# Fitting a nanobody to the strands of ribosomal protein bL21

How do you cover an oily patch of protein without stranding the polar groups around it? That was the problem at this site on large ribosomal subunit protein bL21 from Chloroflexota. Its strands set aliphatic and aromatic side chains beside charges and backbone groups, which are costly to bury without a partner.

The target sequence: MKYAIIQSGGKQYRCEEGTTIEVDRLPVAAGAAHTFTDVLLVADEGNVKVGTPTVAGAQVTATALEEFKAPKVVAFRYKAKERQRKKRGHRQIYTRLKIEQIAE

The starting nanobody: QVQLQQSGGGLVQAGGSLRLSCAASGRTSDIIFMGWFRQAPGKEREFVGGILWREGIITYADSVRGRFTISRDDAKATVYLQMNSLKPEDTAVYYCATWTLVVERGRPYVPLIWGQGTQVTVSS

In silico complex, binder last:
Amino acid sequence: MKYAIIQSGGKQYRCEEGTTIEVDRLPVAAGAAHTFTDVLLVADEGNVKVGTPTVAGAQVTATALEEFKAPKVVAFRYKAKERQRKKRGHRQIYTRLKIEQIAE
Amino acid sequence: QVQLQQSGGGLVQAGGSLRLSCAASGRTSDIIFMGWFRQAPGKEREFVGGILWREGIITYADSVRGRFTISRDDAKATVYLQMNSLKPEDTAVYYCATWTLVVERGRPYVPLIWGQGTQVTVSS
Repeated sequence: MKYAIIQSGGKQYRCEEGTTIEVDRLPVAAGAAHTFTDVLLVADEGNVKVGTPTVAGAQVTATALEEFKAPKVVAFRYKAKERQRKKRGHRQIYTRLKIEQIAE
Repeated sequence: QVQLQQSGGGLVQAGGSLRLSCAASGRTSDIIFMGWFRQAPGKEREFVGGILWREGIITYADSVRGRFTISRDDAKATVYLQMNSLKPEDTAVYYCATWTLVVERGRPYVPLIWGQGTQVTVSS
């Protein structure tokens, strides 16, 4: 089995070719190619490379599929003086990507 | 979340040995990787060695290959670093680290979690 761990937007994600990941929003249009160069680990069957801090020469290529918002998070109603009259409707935005190739 | 507790370390003369341990607690069923990094004063943190937990594959940095040995106790979610033939150049703060799968609101990611660090000093 071949996979990589990448860094994007302060978080780390496990990537396998042909699968999708959902990362914090990236400035990429749907259908566009995107390349991750902050590759922290590559595992390929019995071979493992771990970066210091990144694995030199490693890349993960992906295709952006869509951008979407998570369902609203309802805040605890006694959080502040403006409780009950003020509802925090925040939705985190994500980019869904198809992983095309892990290159080492 | 997963928390890492390190033990071991200290002062040793060149040629000596030390054993470090790192125990994971919390949600340890989803560990992908556990291993060791080190940082000498004024240098960047560098990989030392580690293990892919499910696969059991161990890898080492070239600078420690043949001198350092990684082992684990699966039941305790603990990784050990046996450091032999220590050199002054091995002097550093040693950090245990893990990538662990977390699912938040149906979305998986693999945060990198660090131990507190332990000083290893090798005197000439």

Structures and effects alike came from computation, not experiment. Numbering ran sequentially along each chain, with no antibody scheme, and residues belong to the binder unless marked as the target's. Each mutant was built on the incumbent, the best design so far, and its substitutions carried forward only if it ranked better.

## Mutant 1

I57L+E104R+R105A+Y109G ranked far worse than the starting design and yielded no reliable model of the complex. In CDR2, I57 had rested against target G46. In CDR3, Y109 had covered target K11 and Y13, while E104 and R105 had no lasting partners. Glycine removed a ring and probably loosened the loop, though four simultaneous changes left the cause open.

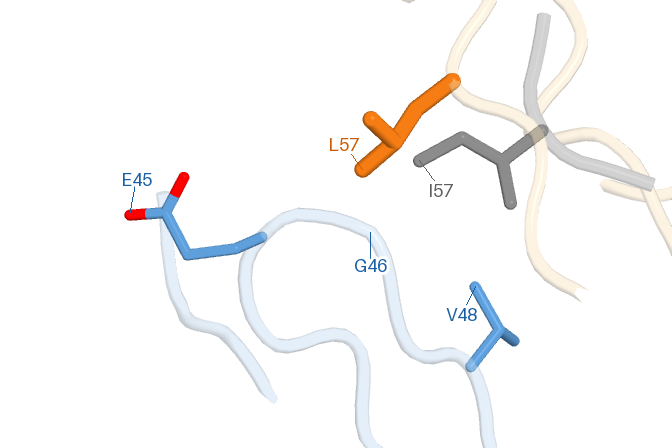
I57L near target E45, G46 and V48, with the old side chain gray, the new one orange and target residues blue. Only one of the repeated predictions is pictured each time, with dashes for its possible hydrogen bonds; the text counts only contacts that most of the models share.

## Mutant 2

I32V+P108E ranked better and became the incumbent. The shorter valine in CDR1 still met target Y3, and glutamate in CDR3 only grazed target Y13, as proline had. Elsewhere, T59 gained a hydrogen bond to the backbone of target V48, while R107 lost its salt bridge to target E22. These contacts offered no clear explanation for the gain.

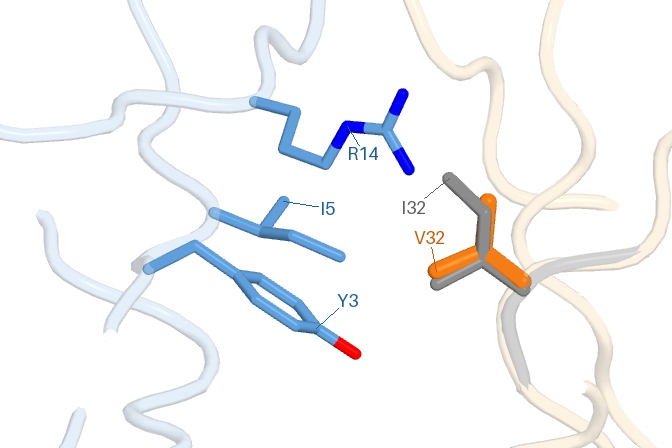
I32V beside target Y3, I5 and R14.

## Mutant 3

With F33V+L112P, the design ranked far worse, and its placement became uncertain. F33 in CDR1 had spanned target L41 and V50, a long reach for valine. L112 in CDR3 had hydrogen-bonded through its backbone to target Q12, and proline both restricts the backbone and lacks an amide hydrogen. Either change could have been responsible.

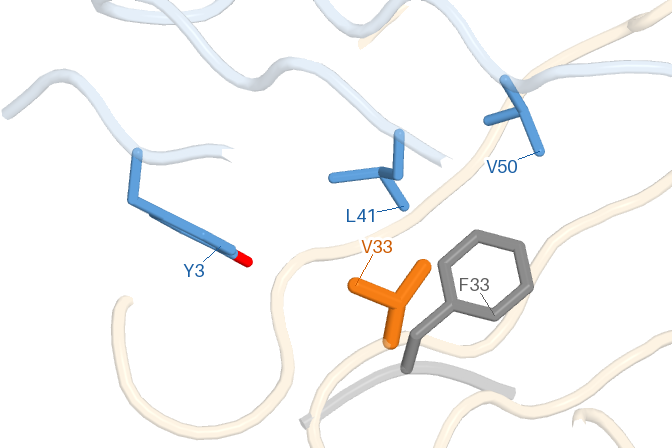
F33V with target Y3, L41 and V50.

## Mutant 4

E55Y+V110N ranked far worse, with no dependable docking. E55 in CDR2 had only brushed target M1 and Y3. V110 in CDR3, however, had nestled among target I5, Q12, Y13 and R14, pairing backbone to backbone with target Q12. Asparagine plausibly suited that partly oily pocket poorly, although the bulky tyrosine may have contributed.

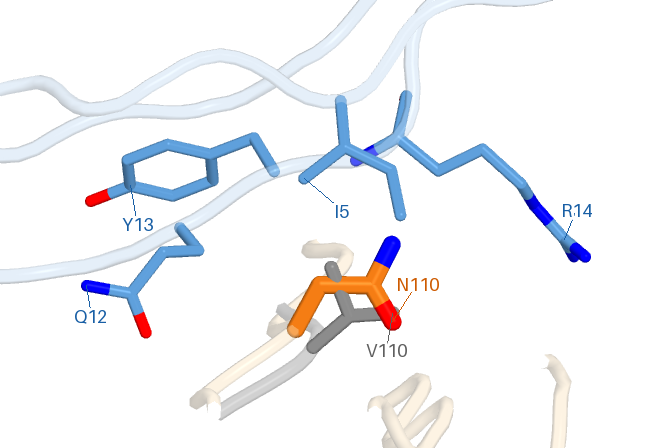
V110N, overlaid on the earlier pose, among target I5, Q12, Y13 and R14.

## Mutant 5

The conservative pair F33Y+R107K ranked worse. Tyrosine kept the contacts with target L41 and V50 but brought a hydroxyl to a nonpolar patch. In CDR3, lysine lay against target E22, F68 and Y94 without arginine's hydrogen bond to that tyrosine. T59 also lost its bond to target V48, so several small costs may have added up.

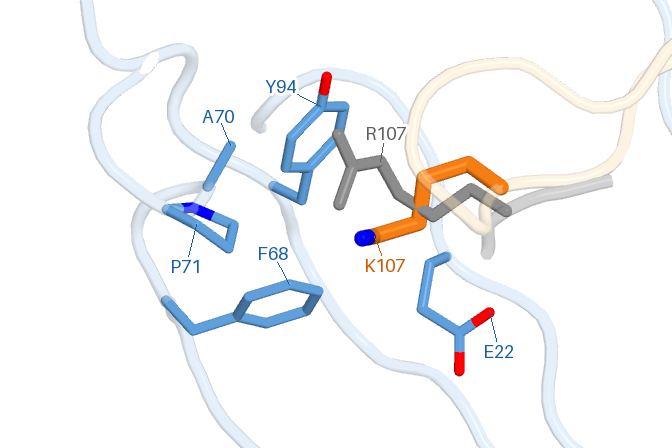
R107K near target E22, F68 and Y94.

## Mutant 6

L101F+V110T ranked far worse, and no convincing complex emerged. L101 in CDR3 had lightly touched target R14, where phenylalanine would need more room. Threonine has nearly valine's shape but trades a methyl for a hydroxyl. Like mutant 4, this suggested that polarity was unwelcome beside target I5, though neither tested position 110 alone.

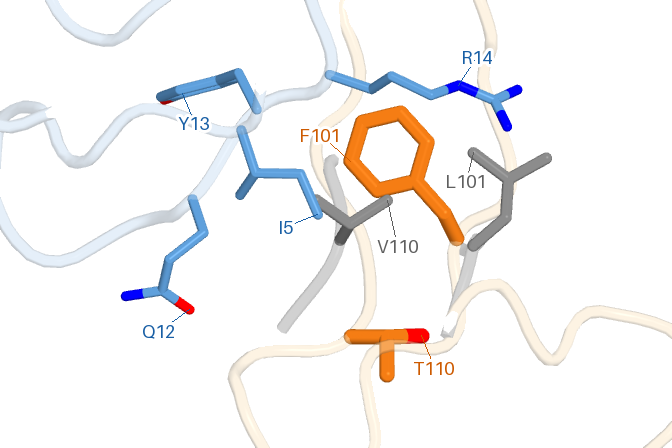
V110T and L101F, overlaid on the earlier pose, with target I5, Q12, Y13 and R14.

## Mutant 7

R107W+L112N ranked far worse. Tryptophan reached target E22, F68 and Y94 but gave up the hydrogen bond to the last. Asparagine kept the backbone bond to target Q12 and also leaned on that residue. Framework F37 gained contact with target T52, while F47 and T59 lost hydrogen bonds to target T52 and V48, respectively. Perhaps the new contacts came at the price of seating the whole binder differently.

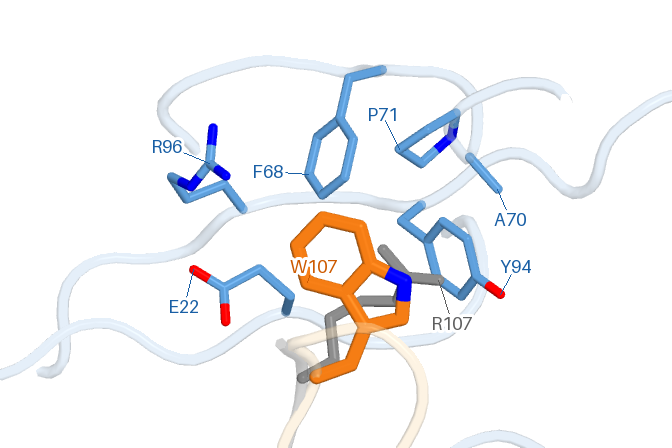
R107W beside target E22, F68, Y94 and R96.

## Mutant 8

I57L+I58K, both in CDR2, ranked about level with the incumbent and was not kept. Leucine covered target G46 and V48 just as its isomer had, and position 58 stayed clear of the target. This tolerance suggested that mutant 1 had suffered from its CDR3 changes.

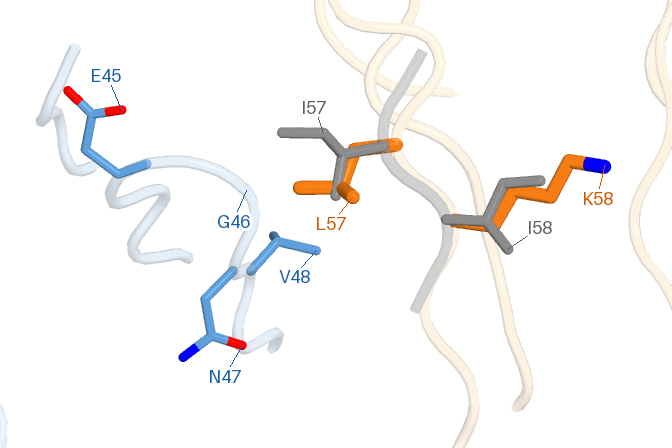
I57L and I58K near target E45, G46, N47 and V48.

## Mutant 9

A pair of methionines, V32M+L52M, ranked worse. M32 kept target Y3 and extended to target R14, while M52 in CDR2 retained leucine's partners, target Y3 and V48. However, F33 lost touch with target L41, and T59 lost its bond to target V48. The longer, more flexible chains may have nudged their neighbours out of place.

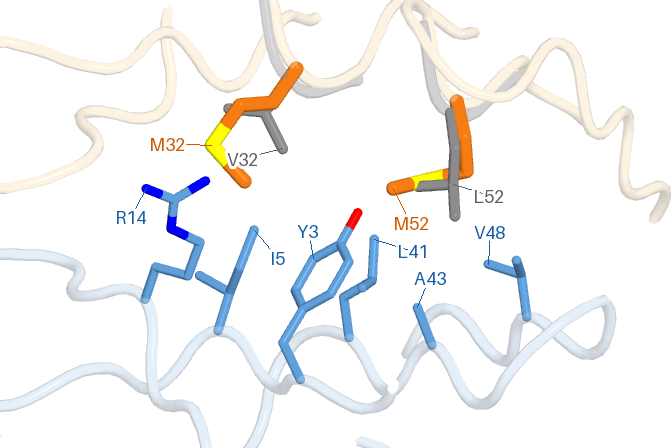
L52M and V32M with target Y3, R14, L41 and V48.

## Mutant 10

L52V+W99N ranked far worse and could not be placed with confidence. W99 in CDR3 had spread across target I5, L40, L41 and V50, the hydrophobic centre of the site. A small polar amide could hardly replace that indole, and valine also shortened the reach toward target Y3.

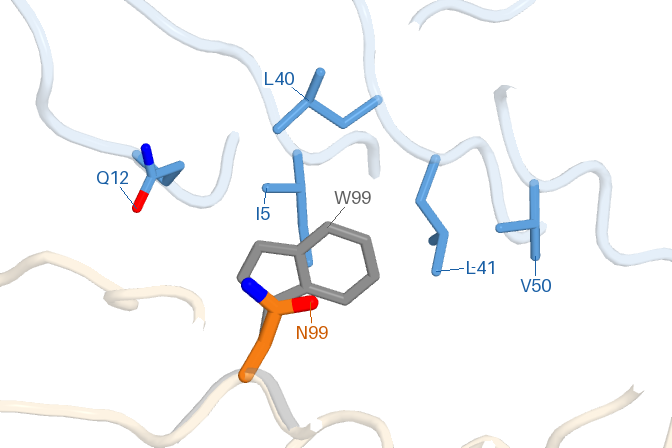
W99N facing target I5, Q12, L40, L41 and V50.

## Mutant 11

F33L+L52V also ranked far worse. Here the losses were easy to see: L33 held target L41 but lost V50, and V52 held target V48 but lost Y3. Both side chains remained hydrophobic, so size and shape appeared to matter as well as oiliness.

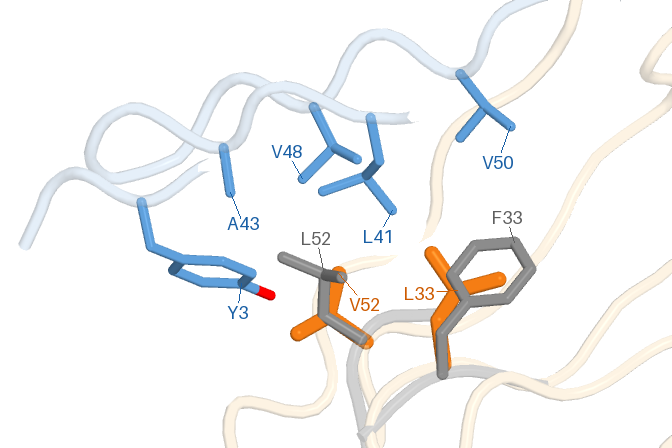
L52V and F33L with target Y3, L41, V48 and V50.

## Mutant 12

L52I+Y109L+V110I+L112F ranked far worse. I52 and F112 preserved their predecessors' contacts, but CDR3 seemed to slip by one residue. L109 took over the backbone pairing with target Q12 and met target I5 and Y13, leaving I110 at the margin. R107 left target Y94, and R105 approached the like charge of target K11. New interactions from E55 to target R14 and W99 to target Q12 evidently did not compensate.

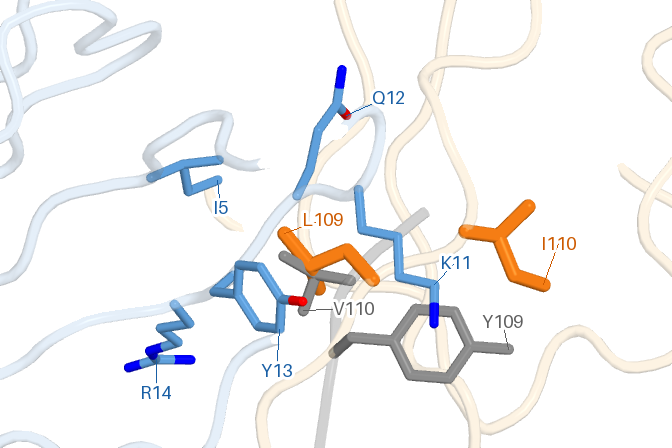
Y109L and V110I along target I5, K11, Q12, Y13 and R14.

## Mutant 13

R107K+Y109L ranked better, giving a new incumbent. L109 again replaced V110 against target I5, Q12 and Y13, backbone pairing included, and W99 bonded to target Q12. This time K107 moved from target Y94 to T20 and I21, hydrogen-bonding to the backbones of target R14 and T20. Each substitution had appeared in a losing mutant, so their value apparently depended on context, with lysine perhaps securing the shifted loop.

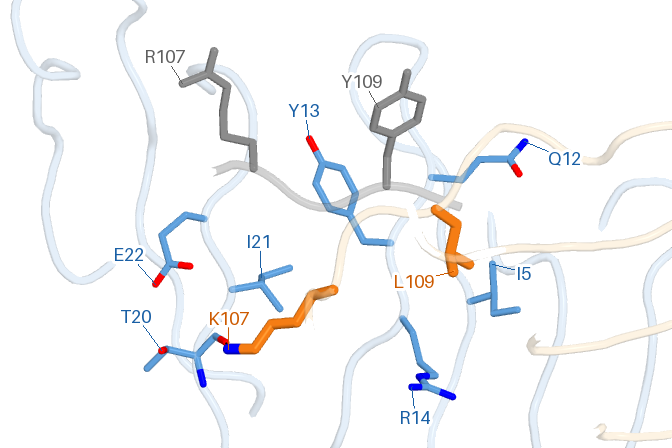
R107K and Y109L, with the old binder overlaid on the new pose, near target Q12, Y13, R14, T20 and I21.

## Mutant 14

L52P+P111L ranked far worse, leaving no trustworthy pose. L52 had bridged target Y3 and V48, whereas P111 in CDR3 had only skimmed target Q12. Proline at 52 probably sacrificed that bridge and distorted CDR2, though removing proline from 111 could also have altered CDR3.

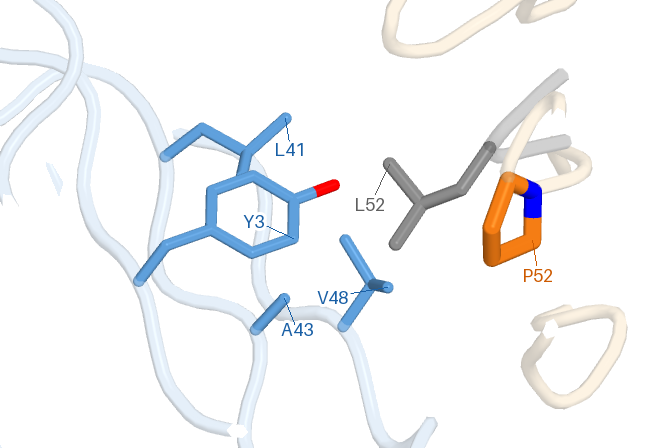
L52P beside target Y3, L41, A43 and V48.

## Mutant 15

For T59L+V110I, the ranking was far worse. Leucine in CDR2 still touched target V48 but had no hydroxyl to bond to its backbone. Position 110 remained peripheral. V32 and I57 lost target R14 and G46, respectively, while E55 and L109 gained target R14. The larger side chains may have shifted the fit.

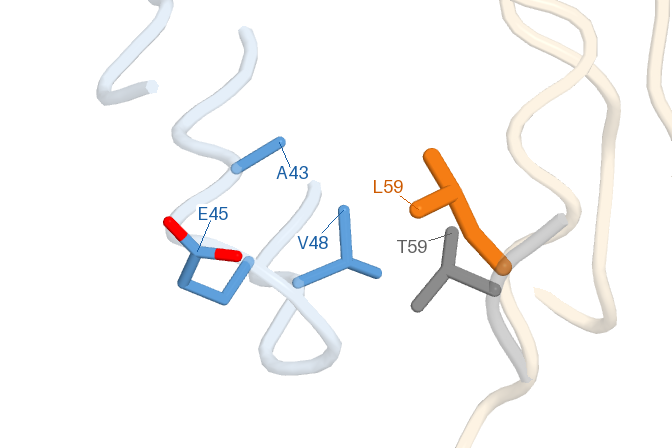
T59L, with the old binder overlaid on the new pose, near target A43, E45 and V48.

## Mutant 16

L52W+E55Y+W99F+L101D ranked far worse, with no credible binding mode. Two large rings entered CDR2 near target Y3. Phenylalanine offered less surface for target I5, L40 and L41 and lacked the indole NH that could bond to target Q12. Aspartate put an opposite charge near target R14, but its effect could not be separated from the rest.

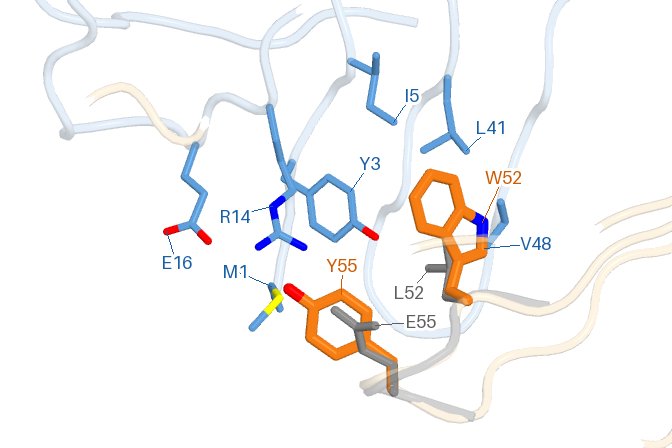
L52W and E55Y, overlaid on the earlier pose, with target M1, Y3, R14, L41 and V48.

## Mutant 17

E55I+T59N ranked far worse, and the model did not settle on an interface. Isoleucine removed a charge at the fringe near target M1 and Y3. Asparagine can donate hydrogen bonds, but may have been unable to mimic threonine, which both touched target V48 and bonded to its backbone.

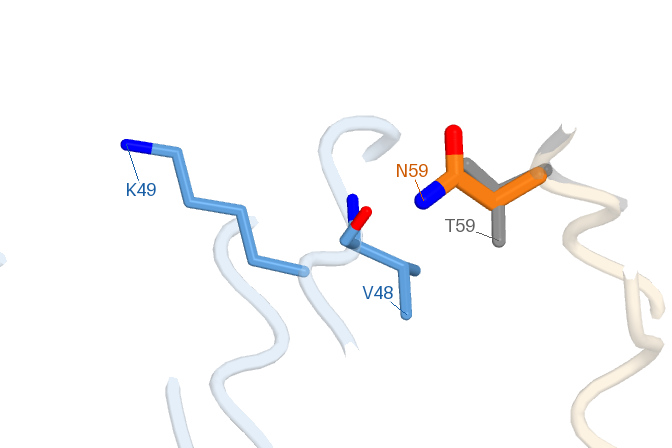
T59N, overlaid on the earlier pose, beside target V48 and K49.

## Mutant 18

V32I+M34L+K107I+P111K ranked better and took over as incumbent. The restored I32 traded target R14 for Y3 and I5. I107 gave up lysine's hydrogen bonds and lay against target E22 and Y94. L34 in CDR1 stayed off the target, and K111 remained marginal. Meanwhile L52 exchanged target Y3 for A43, E55 hydrogen-bonded to target Y3, and T59 lost its backbone partner. Better nonpolar packing may have outweighed the lost bonds, but no single substitution could be credited.

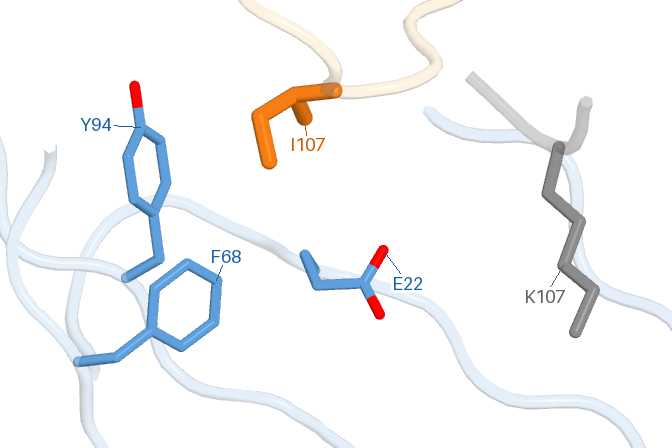
K107I, with the old binder overlaid on the new pose, near target E22, F68 and Y94.

## Mutant 19

L52M+E55D+T59S+L109D ranked far worse. M52 kept target V48 but swapped target L41 and A43 for Y3. The shorter D55 no longer reached target Y3, and D109 retained target Y13 but lost K11 despite their opposite charges. S59 regained the hydrogen bond to target V48, which apparently could not offset those losses.

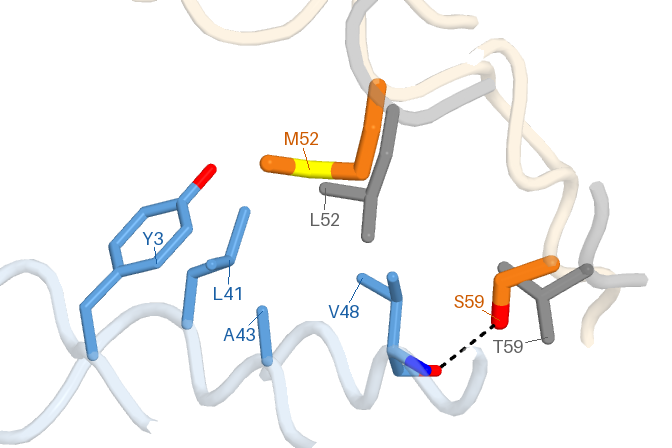
L52M and T59S with target Y3, L41, A43 and V48.

## What this target wants

The overall best was mutant 18, which ranked far better than the start and had a confidently predicted interface. It differed by M34L+R107I+P108E+Y109L+P111K, and V110 was back in its original backbone pairing with target Q12.

Its sequence: QVQLQQSGGGLVQAGGSLRLSCAASGRTSDIIFLGWFRQAPGKEREFVGGILWREGIITYADSVRGRFTISRDDAKATVYLQMNSLKPEDTAVYYCATWTLVVERGIELVKLIWGQGTQVTVSS

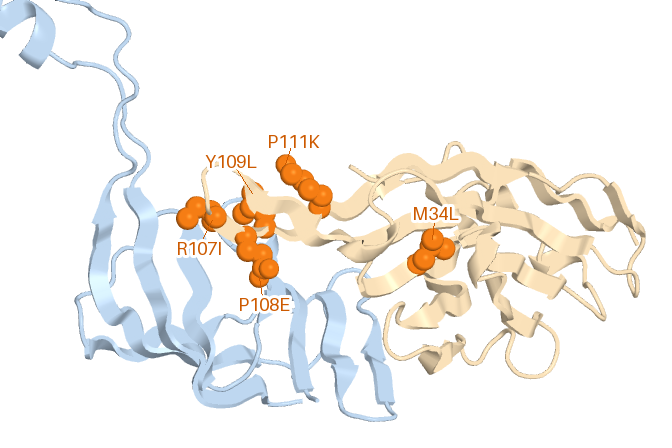
The final complex, with the target pale blue, the binder pale orange and side chains that differ from the start as orange spheres.

With substitutions always tested in groups, the lessons remain inferences. The predictions favored a hydrophobic centre: W99 over target I5, L40, L41 and V50, F33 on target L41 and V50, and L52 on target L41, A43 and V48. They also favored a compact aliphatic residue pairing its backbone with target Q12, usually V110, with L109 beside it on target K11 and Y13.

Around that centre, they favored a branched aliphatic residue at 32 and the reach of glutamate at 55 toward target Y3. Threonine suited 59 beside target V48, and either isoleucine or leucine suited 57. Position 107 was adaptable, ending as isoleucine against target E22 and Y94.

The predictions weighed against shrinking F33, L52 or W99, putting polar side chains at 110 or glycine or aspartate at 109, and introducing proline at 52 or 112. Extra contacts at the rim did not make up for a disturbed centre.